The target is the Halobacillus L-amino acid N-acyltransferase YncA, or possibly one domain of it: MKIRKAKPEDVPAIAKVHVDAWLETYRGIVPDPYLNRLSYKKRERLWEENIKKYNISVIETEEDGVFGFATWDGGSSGGEYDSELSSLYILKKYHRQGAGRLLLSSTFRELKERGHRNLVVKVLSENPARYFYEKMGAEKVEEVSISVEGKRIMETIYSWKIDGREY

The starting antibody Fv, numbered sequentially along each chain, is: VH: EVQLVESGGGLVQPGGSLRLSCAASGLTLSNYSMSWVRQAPGKGLEWVSVFHRDSLIGNADSVKGRFTISRDNSKNTLYLQMNSLRAEDTAVYYCARGSSSSGLDVWGQGTTVTVSS VL: DIQMTQSPSSLSASVGDRVTITCRASQSILDMLNWYQQKPGKAPKLLIYAASSLQSGVPSRFSGSGSGTDFTLTISSLQPEDFAIYYCQELDFLDYDSTFGPGTKVDIK

Backbone model:
Amino acid sequence: MKIRKAKPEDVPAIAKVHVDAWLETYRGIVPDPYLNRLSYKKRERLWEENIKKYNISVIETEEDGVFGFATWDGGSSGGEYDSELSSLYILKKYHRQGAGRLLLSSTFRELKERGHRNLVVKVLSENPARYFYEKMGAEKVEEVSISVEGKRIMETIYSWKIDGREY
Amino acid sequence: EVQLVESGGGLVQPGGSLRLSCAASGLTLSNYSMSWVRQAPGKGLEWVSVFHRDSLIGNADSVKGRFTISRDNSKNTLYLQMNSLRAEDTAVYYCARGSSSSGLDVWGQGTTVTVSS
Amino acid sequence: DIQMTQSPSSLSASVGDRVTITCRASQSILDMLNWYQQKPGKAPKLLIYAASSLQSGVPSRFSGSGSGTDFTLTISSLQPEDFAIYYCQELDFLDYDSTFGPGTKVDIK
């Protein structure tokens, strides 16, 4: 499996991974009728606009093409933190094969090269991906509640220090 | 007291640029999806742009490539950079807070943008 | 993309009347529809969210109903302060765009 910077031609693949990973992750957490409204076409339009905003890495194989991606935004987007991991999605078929570690480690190296001191990520508390962040050495900073359809859903905020540590 | 206060409106020539600001007090912007909504004189409401809580942005087709929404968490302020302004961009611009599924429940007073020769 | 229509475009009614305004989406939006009131010279005010949930501080004479493509805002007994323009809005929390209806003007006779 190979990591590289995203190109504009990757928009359809990024959008597909985004929708498919959401479907795989949030069934049973988000009501199905809302998930069934997810649209590959709308997600492509979203990424056409957002692909230039973020630093984006993709992970791919020759067999399946792009099966995961990570996005981060540094500098002015974080108040007390100077960078944020806005997306980390890997299709379930490729889970537990080191793809997430490779993407996140690549992100840490780039942040360090640019002189960033920390990275935060927000994740729904019911999303099992939070345990991956903990295994990668993230520290819990905060839990916040958000309202979705009149229900309180919890969100956990994690952080890493970018201090030369290998994760 | 939750407040959103827009500023930066004014008179500008076609092809010009303006940056609108929306200063928030009594709330942390990064916990919410924040939108810009505009209203041309005598017309209805038009959604313009969102800075989603997940940090992705969306823009209406009418402003794509010309307008850029951004957020500065250290100043608790939302921005709308408007470039290549056209006469049809003349409107009152509102900043509004959405919780992820409960509508736009807090609005600013609006700031007026006039694009005119 | 989703297109929103409202009916009627305007109406006149007397204090105490029951007023009904409809909104139609070009495709199903489930219950992800909001209603707003806007008085002259003021910012819009959220009345109803999620098709039928009354926003805090909104009088109980306002109610919303519907799902899918057809939605209704009802004012059970029109008051003088209800003179305004009413807008529906589709807003999907899993999506990154939104559409307002064209508005319905309510005049008090």
């Amino acid at each position: 499996m190979k990591i590289r910077k995203a190109k504009p031609e990757d928009v359809p693949a990024i959008a597909k991974v985004h929708v498919d990973a959401w479907l795989e992750t949030y069934r049973g957490i988000v009501p199905d009728p809302y998930l069934n409204r997810l649209s590959y076409k709308k997600r492509e339009r979203l990424w056409e606009e957002n692909i230039k905003k973020y630093n984006i890495s993709v992970i791919e194989t020759e067999e399946d093409g792009v099966f995961g991606f990570a996005t981060w935004d540094g500098g002015s987007s974080g108040g007390e933190y100077d960078s944020e991991l806005s997306s980390l999605y890997i299709l379930k078929k490729y889970h537990r094969q080191g793809a997430g570690r490779l993407l996140l480690s690549s992100t840490f190296r780039e942040l360090k090269e640019r002189g960033h001191r920390n990275l935060v990520v927000k994740v729904l508390s019911e999303n099992p991906a939070r345990y991956f962040y903990e295994k990668m050495g993230a520290e819990k900073v905060e839990e916040v509640s958000i309202s979705v359809e009149g229900k309180r859903i919890m969100e956990t905020i994690y952080s890493w220090k970018i201090d030369g540590r290998e994760y | 007291e939750v407040q959103l206060v827009e500023s930066g409106g004014g008179l500008v020539q076609p092809g010009g640029s303006l940056r609108l600001s929306c200063a928030a007090s009594g709330l942390t912007l990064s916990n919410y999806s924040m939108s810009w909504v505009r209203q041309a004189p005598g017309k209805g409401l038009e959604w313009v742009s969102v800075f989603h809580r997940d940090s992705l942005i969306g823009n209406a087709d009418s402003v794509k490539g010309r307008f850029t929404i951004s957020r500065d968490n250290s100043k608790n302020t939302l921005y709308l950079q408007m470039n290549s302004l056209r006469a049809e961009d003349t409107a009152v611009y509102y900043c509004a807070r959405g919780s992820s599924s409960s509508g736009l429940d807090v609005w600013g007073q609006g700031t007026t943008v006039t694009v005119s020769s | 993309d989703i297109q929103m229509t409202q009916s009627p475009s305007s109406l006149s009614a007397s204090v105490g009347d029951r007023v009904t305004i409809t909104c139609r989406a070009s495709q199903s939006i489930l219950d992800m529809l909001n209603w707003y009131q806007q008085k002259p010279g003021k910012a819009p005010k959220l009345l109803i969210y999620a098709a039928s949930s009354l926003q805090s501080g909104v009088p109980s004479r306002f109610s919303g109903s519907g799902s899918g493509t057809d939605f209704t805002l009802t004012i059970s007994s029109l008051q003088p302060e209800d003179f305004a323009i009413y807008y529906c809005q589709e807003l999907d929390f899993l999506d990154y765009d939104s559409t307002f209806g064209p508005g319905t003007k309510v005049d008090i006779k």

All structures and binding effects here are computed predictions, not laboratory measurements.

## Mutant 1: CDR-H3 and CDR-L1

Heavy-chain Ser101 rests against target Glu149, and light-chain Ile29 grazes target Arg37. What happens on changing serine 101 to arginine and isoleucine 29 to leucine?

Result: Predicted affinity is about the same, so the starting design remains the baseline. Arg101 forms no salt bridge with Glu149 and only brushes target Tyr34, while Leu29 stays as peripheral as isoleucine.

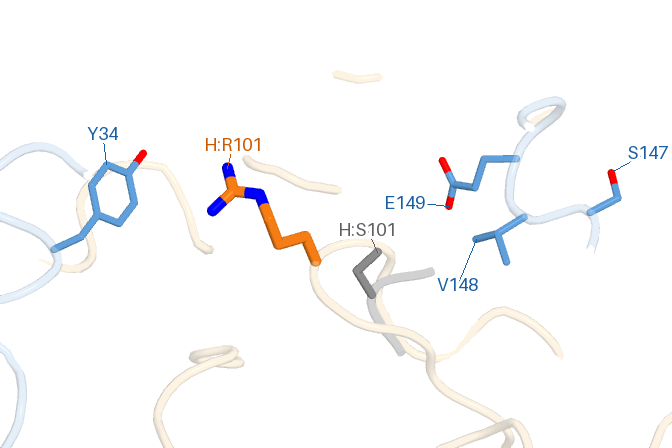
Heavy-chain serine 101 to arginine, with target Tyr34 and Glu149; close-ups show old side chains gray, new ones orange and target residues blue. Dashes in these pictures mark polar contacts in a single prediction; some don't hold up in repeat predictions, and the text doesn't count them.

## Mutant 2: Two CDR-H2 positions

Heavy-chain Phe51 and Gly58 lightly contact target Lys53 and Glu49, respectively. How does the complex respond to phenylalanine 51 to leucine with glycine 58 to glutamate?

Result: The pair is predicted to destabilize the complex and is dropped. Leu51 makes no lasting contact, and light-chain Asp92 and Asp95 lose salt bridges, although other contacts form with target Arg37. Placing Glu58 near the like-charged Glu49 may contribute.

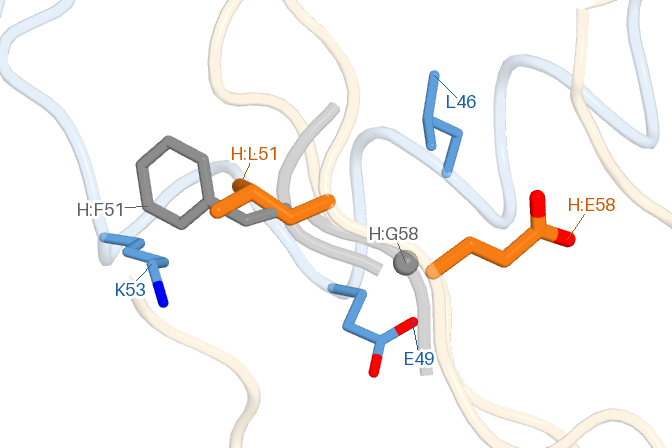
Heavy-chain glycine 58 to glutamate and phenylalanine 51 to leucine, with target Leu46, Glu49 and Lys53.

## Mutant 3: Two phenylalanines

Heavy-chain Ile57 lies against target Lys53, and light-chain Leu94 against target Trp22 and Leu38. What follows from isoleucine 57 to phenylalanine and leucine 94 to phenylalanine?

Result: Predicted affinity is higher, and this becomes the baseline. Phe57 extends its packing to target Glu49 and Asn50, while Phe94 adds target Val30, Tyr34 and Leu35. Both rings probably cover more surface, but the credit cannot be divided.

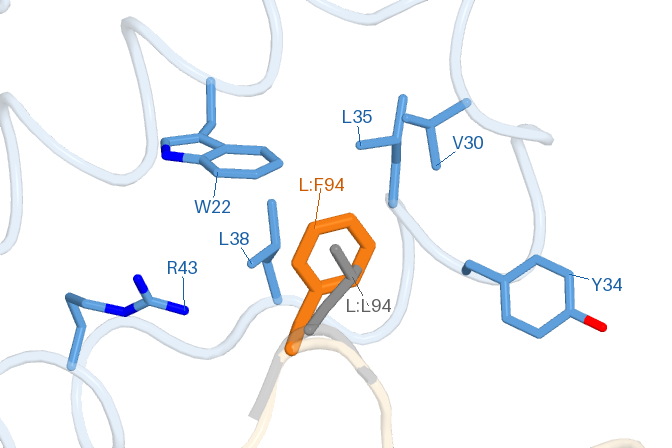
Light-chain leucine 94 to phenylalanine, with target Trp22, Val30, Tyr34, Leu35 and Leu38.

## Mutant 4: Heavy-chain 53

Heavy-chain Arg53 forms a salt bridge with target Glu155 but sits near the positive target Lys122. What does arginine 53 to glycine do?

Result: Predicted affinity is lower, so arginine stays. Glycine has no persistent target contact, suggesting that the salt bridge outweighs the nearby repulsion. Glycine may also loosen the loop.

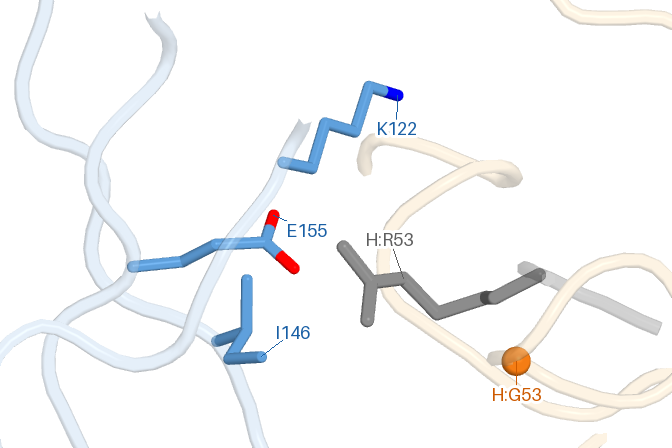
Heavy-chain arginine 53 to glycine, with target Lys122, Ile146 and Glu155.

## Mutant 5: Aromatics in CDR-L3

Light-chain Phe93 contacts target Val148, and its neighbour Phe94 occupies the hydrophobic patch around target Trp22. What about phenylalanine 93 to tyrosine with phenylalanine 94 to tryptophan?

Result: These changes are predicted to stabilize the complex, and both join the baseline. Tyr93 keeps Val148, Trp94 meets target Trp22, Val30 and Tyr34, and light-chain Tyr96 now leans on target Arg43. The loop may sit more snugly, though the contacts offer no clear explanation.

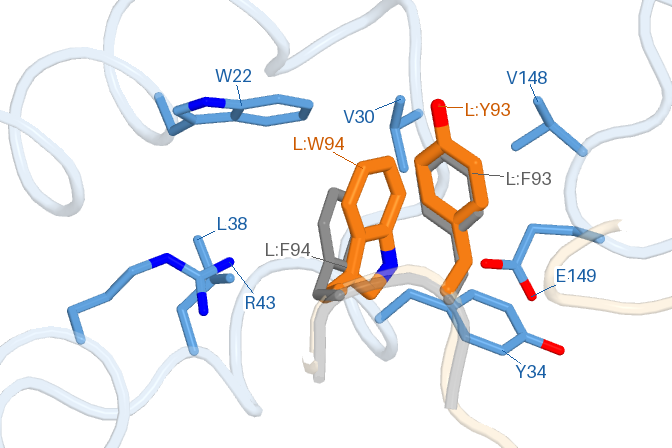
Light-chain phenylalanine 94 to tryptophan and phenylalanine 93 to tyrosine, with target Trp22, Val30, Tyr34 and Val148.

## Mutant 6: Positions 57 and 94

Heavy-chain Phe57 spans target Glu49, Asn50, Lys53 and Tyr54, while light-chain Trp94 covers the Trp22 patch. What is the effect of phenylalanine 57 to isoleucine plus tryptophan 94 to serine?

Result: Predicted affinity is much lower, and the baseline stands. Both positions keep their backbone hydrogen bonds, to target Asn50 and Arg43 respectively. However, Ile57 packs only against Lys53, Ser94 leaves the patch uncovered, and light-chain Tyr93 loses target Val148. Lost packing is the likely cost.

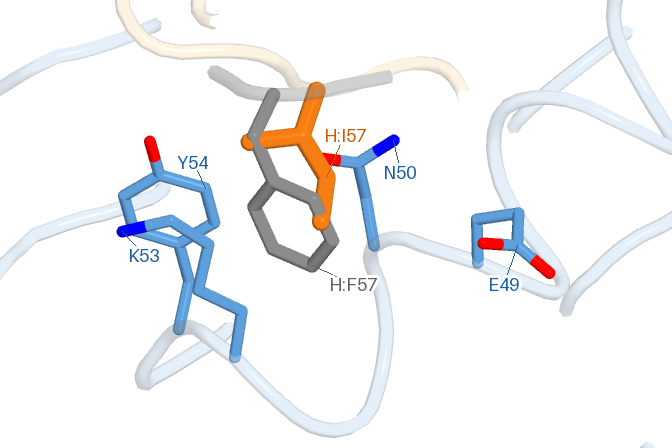
Heavy-chain phenylalanine 57 to isoleucine, with target Glu49, Asn50, Lys53 and Tyr54.

## Mutant 7: Light-chain 94

Light-chain Trp94 touches target Trp22, Val30 and Tyr34. Does tryptophan 94 to phenylalanine, on its own, make a difference?

Result: Predicted affinity is essentially unchanged, and tryptophan is retained. Phe94 keeps Trp22 and Tyr34 and reaches target Leu124, Ile146 and Val148. Either ring seems to suit this hydrophobic region, which points to light-chain Tyr93 as the likelier source of mutant 5's gain.

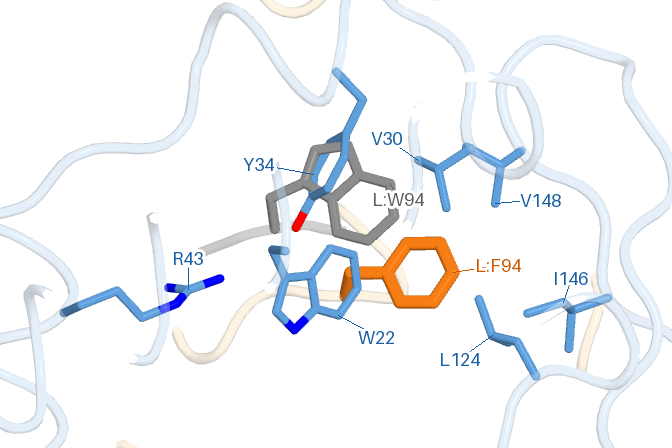
Light-chain tryptophan 94 to phenylalanine, with target Trp22, Tyr34, Leu124, Ile146 and Val148.

## Mutant 8: Heavy-chain 30

In CDR-H1, heavy-chain Ser30 makes a backbone hydrogen bond to target Lys122. What comes of serine 30 to tryptophan?

Result: This single change is predicted to stabilize the complex and enters the baseline. Trp30 preserves that bond, settles against target Tyr81, Val120, Lys122 and Ile157, and hydrogen-bonds to target Glu84. Its indole probably suits the site by offering a broad nonpolar face together with a hydrogen-bond donor.

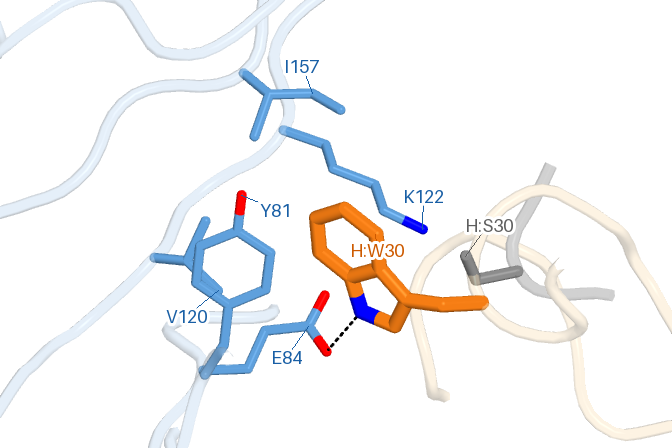
Heavy-chain serine 30 to tryptophan, with target Tyr81, Glu84, Val120, Lys122 and Ile157.

## Mutant 9: Light-chain 93

Light-chain Tyr93 rests on target Val148, next to the acidic Glu149. How does tyrosine 93 to lysine fare?

Result: Predicted affinity is lower, so tyrosine stays. Lys93 keeps Val148 and forms a salt bridge with Glu149, but light-chain Asp95 and Tyr96 lose their contacts with target Arg43. The ring may help position the loop in a way that the new ion pair cannot.

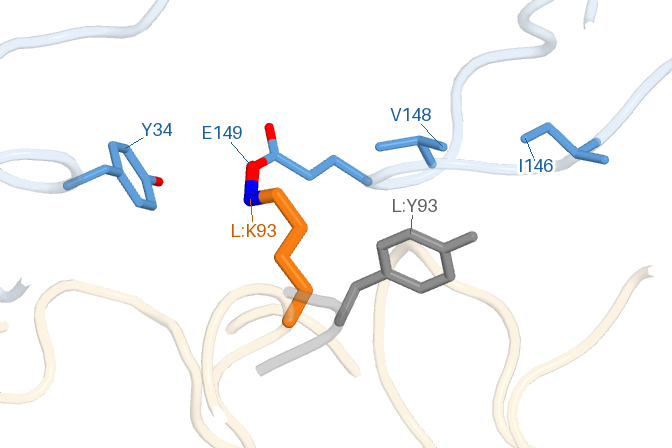
Light-chain tyrosine 93 to lysine, with target Val148 and Glu149.

## Mutant 10: The light-chain framework

Light-chain Tyr49 just reaches target Gly150. What happens with tyrosine 49 to threonine?

Result: The change is predicted to be roughly neutral and is not kept. Thr49 has no regular contact with the target, so the original touch probably contributes little.

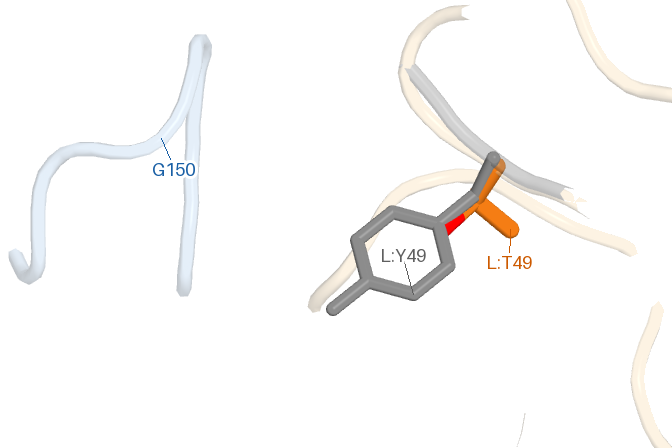
Light-chain tyrosine 49 to threonine, with target Gly150.

## Mutant 11: Acids in CDR-L3

Light-chain Asp92 and Asp97 form salt bridges with target Arg37 and Lys42, respectively. What if both lengthen, aspartate 92 to glutamate and aspartate 97 to glutamate?

Result: Predicted affinity hardly moves, and the aspartates remain. Glu92 keeps Arg37 and gains a hydrogen bond to target Tyr34 as light-chain Asp31 loses its own. Glu97 switches to target Arg45. The long, flexible basic side chains here seem to accommodate either acid.

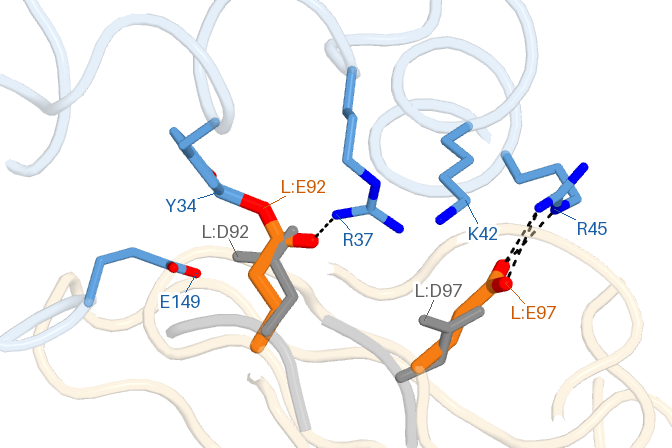
Light-chain aspartate 92 to glutamate and aspartate 97 to glutamate, with target Tyr34, Arg37, Lys42 and Arg45.

## Mutant 12: Heavy-chain 56

Heavy-chain Leu56 sits among target Leu46, Trp47, Asn50 and Tyr54. What does leucine 56 to glycine do?

Result: It is predicted to destabilize the complex greatly, and leucine stays. Gly56 only skims Asn50 and Tyr54, and heavy-chain Trp30 loses its hydrogen bond to target Glu84. Leucine's fit in this largely hydrophobic pocket probably anchors the surrounding interface.

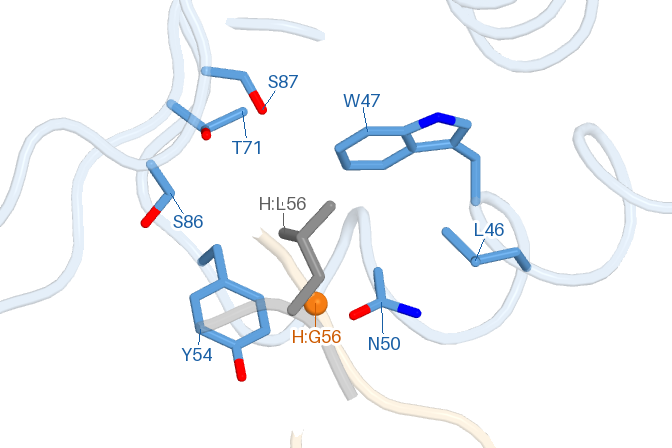
Heavy-chain leucine 56 to glycine, with target Leu46, Trp47, Asn50 and Tyr54.

## Mutant 13: Positions 56 and 101

Heavy-chain Leu56 occupies that same pocket, while heavy-chain Ser101 lightly contacts target Ser147, Glu149 and Gly150. What follows from leucine 56 to tyrosine with serine 101 to threonine?

Result: Predicted affinity is lower, and neither change is kept. Tyr56 hydrogen-bonds to target Thr71 and Ser87 but gives up Leu46, and Thr101 stays marginal. Light-chain Trp94, Asp95 and Tyr96 all lose contacts with target Arg43. The larger ring may shift the binder, although threonine could share responsibility.

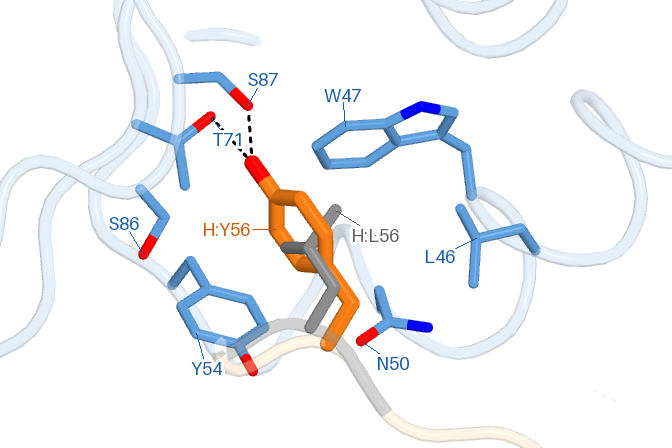
Heavy-chain leucine 56 to tyrosine, with target Leu46, Trp47, Tyr54, Thr71 and Ser87.

## Mutant 14: Two heavy-chain serines

Heavy-chain Ser55 hydrogen-bonds to target Glu84 and, through the backbone, Tyr54, while heavy-chain Ser99 grazes target Ser147. How do serine 55 to arginine and serine 99 to asparagine fare?

Result: Together they are predicted to destabilize the complex, so both serines remain. Arg55 forms salt bridges with target Asp73 and Glu84, but Asn99 holds no contact and heavy-chain Leu56 loses target Leu46. Crowding or the cost of stripping water from charges may be responsible, but neither change is tested alone.

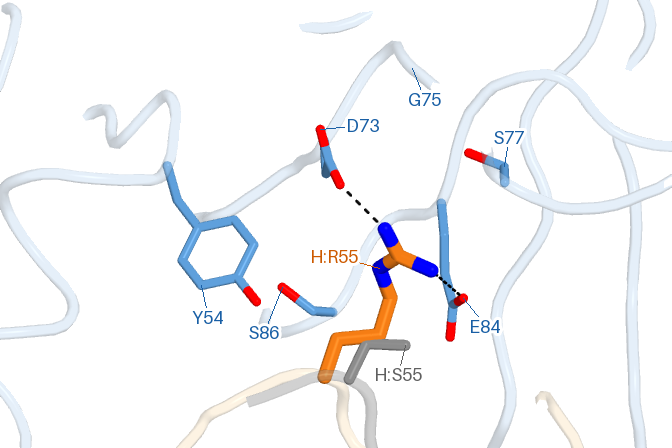
Heavy-chain serine 55 to arginine, with target Tyr54, Asp73, Glu84 and Ser86.

## Mutant 15: Light-chain 29

Light-chain Ile29 has only slight contact with the positive target Arg37. What is the effect of isoleucine 29 to glutamate?

Result: Predicted affinity is far lower, and the baseline holds. Glu29 finds no target partner, and light-chain Ser28 and Asp31 lose their hydrogen bonds to target Arg37 and Tyr34. Position 29 probably supports CDR-L1 from within, which would explain why leucine is tolerated in mutant 1 while a charge is not.

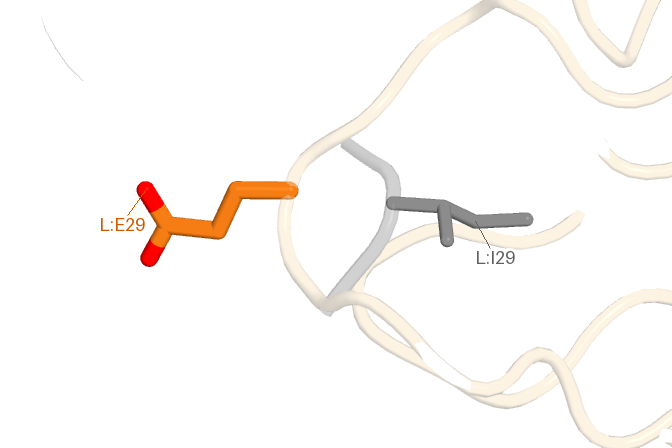
Light-chain isoleucine 29 to glutamate, with the old binder laid onto the new pose and no target residue close enough to draw.

## Mutant 16: Positions 30 and 57

Heavy-chain Trp30 covers the target strands around Val120, and heavy-chain Phe57 spans target Glu49 to Tyr54. What happens with tryptophan 30 to serine and phenylalanine 57 to isoleucine?

Result: The pair is predicted to destabilize the complex substantially and is dropped. Ser30 offers only a hydrogen bond to target Lys122, and Ile57 packs only against target Lys53. New contacts elsewhere apparently cannot replace the two rings, though position 57's own share remains uncertain.

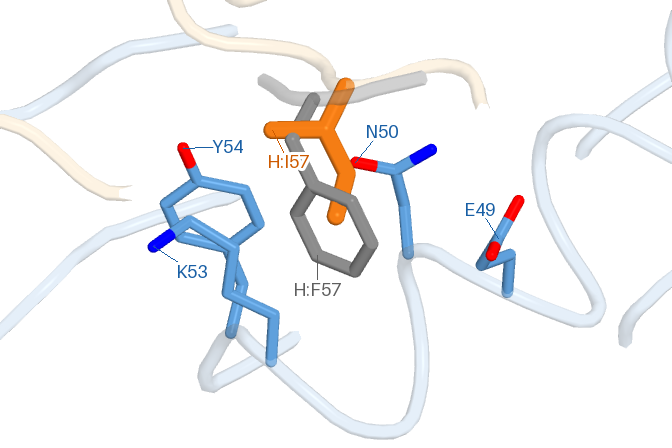
Heavy-chain phenylalanine 57 to isoleucine, with target Glu49, Asn50, Lys53 and Tyr54.

## What the predictions favor

The best design is mutant 8, whose predicted affinity is much higher than at the start. It carries heavy-chain Trp30 and Phe57 with light-chain Tyr93 and Trp94.

Its sequence is: VH: EVQLVESGGGLVQPGGSLRLSCAASGLTLWNYSMSWVRQAPGKGLEWVSVFHRDSLFGNADSVKGRFTISRDNSKNTLYLQMNSLRAEDTAVYYCARGSSSSGLDVWGQGTTVTVSS VL: DIQMTQSPSSLSASVGDRVTITCRASQSILDMLNWYQQKPGKAPKLLIYAASSLQSGVPSRFSGSGSGTDFTLTISSLQPEDFAIYYCQELDYWDYDSTFGPGTKVDIK

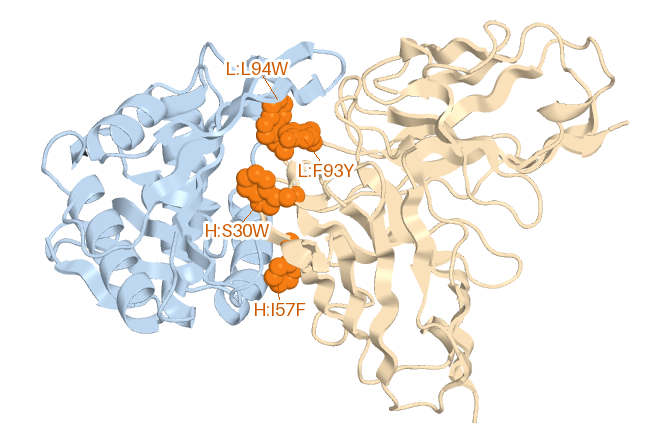
The whole final complex, with the target pale blue, the binder pale orange and side chains that differ from the start as orange spheres.

On the heavy chain, the predictions favor tryptophan at 30 against the target's Val120 patch, arginine at 53 opposite target Glu155, and leucine at 56 beside target Trp47. Phenylalanine at 57 is also favored, though it is only tested alongside other changes.

On the light chain, they favor tyrosine at 93 against target Val148 and either tryptophan or phenylalanine at 94 against target Trp22 and Tyr34. Position 29 prefers an aliphatic side chain, and acids at 92, 95 and 97 complement target Arg37, Lys42 and Arg43.

The predictions argue against stripping these anchors down to glycine or serine, or placing a charge at light-chain 29. They also disfavor trading a good fit for extra polar contacts: mutants 9, 13 and 14 each gain salt bridges or hydrogen bonds, lose contacts elsewhere and have lower predicted affinity.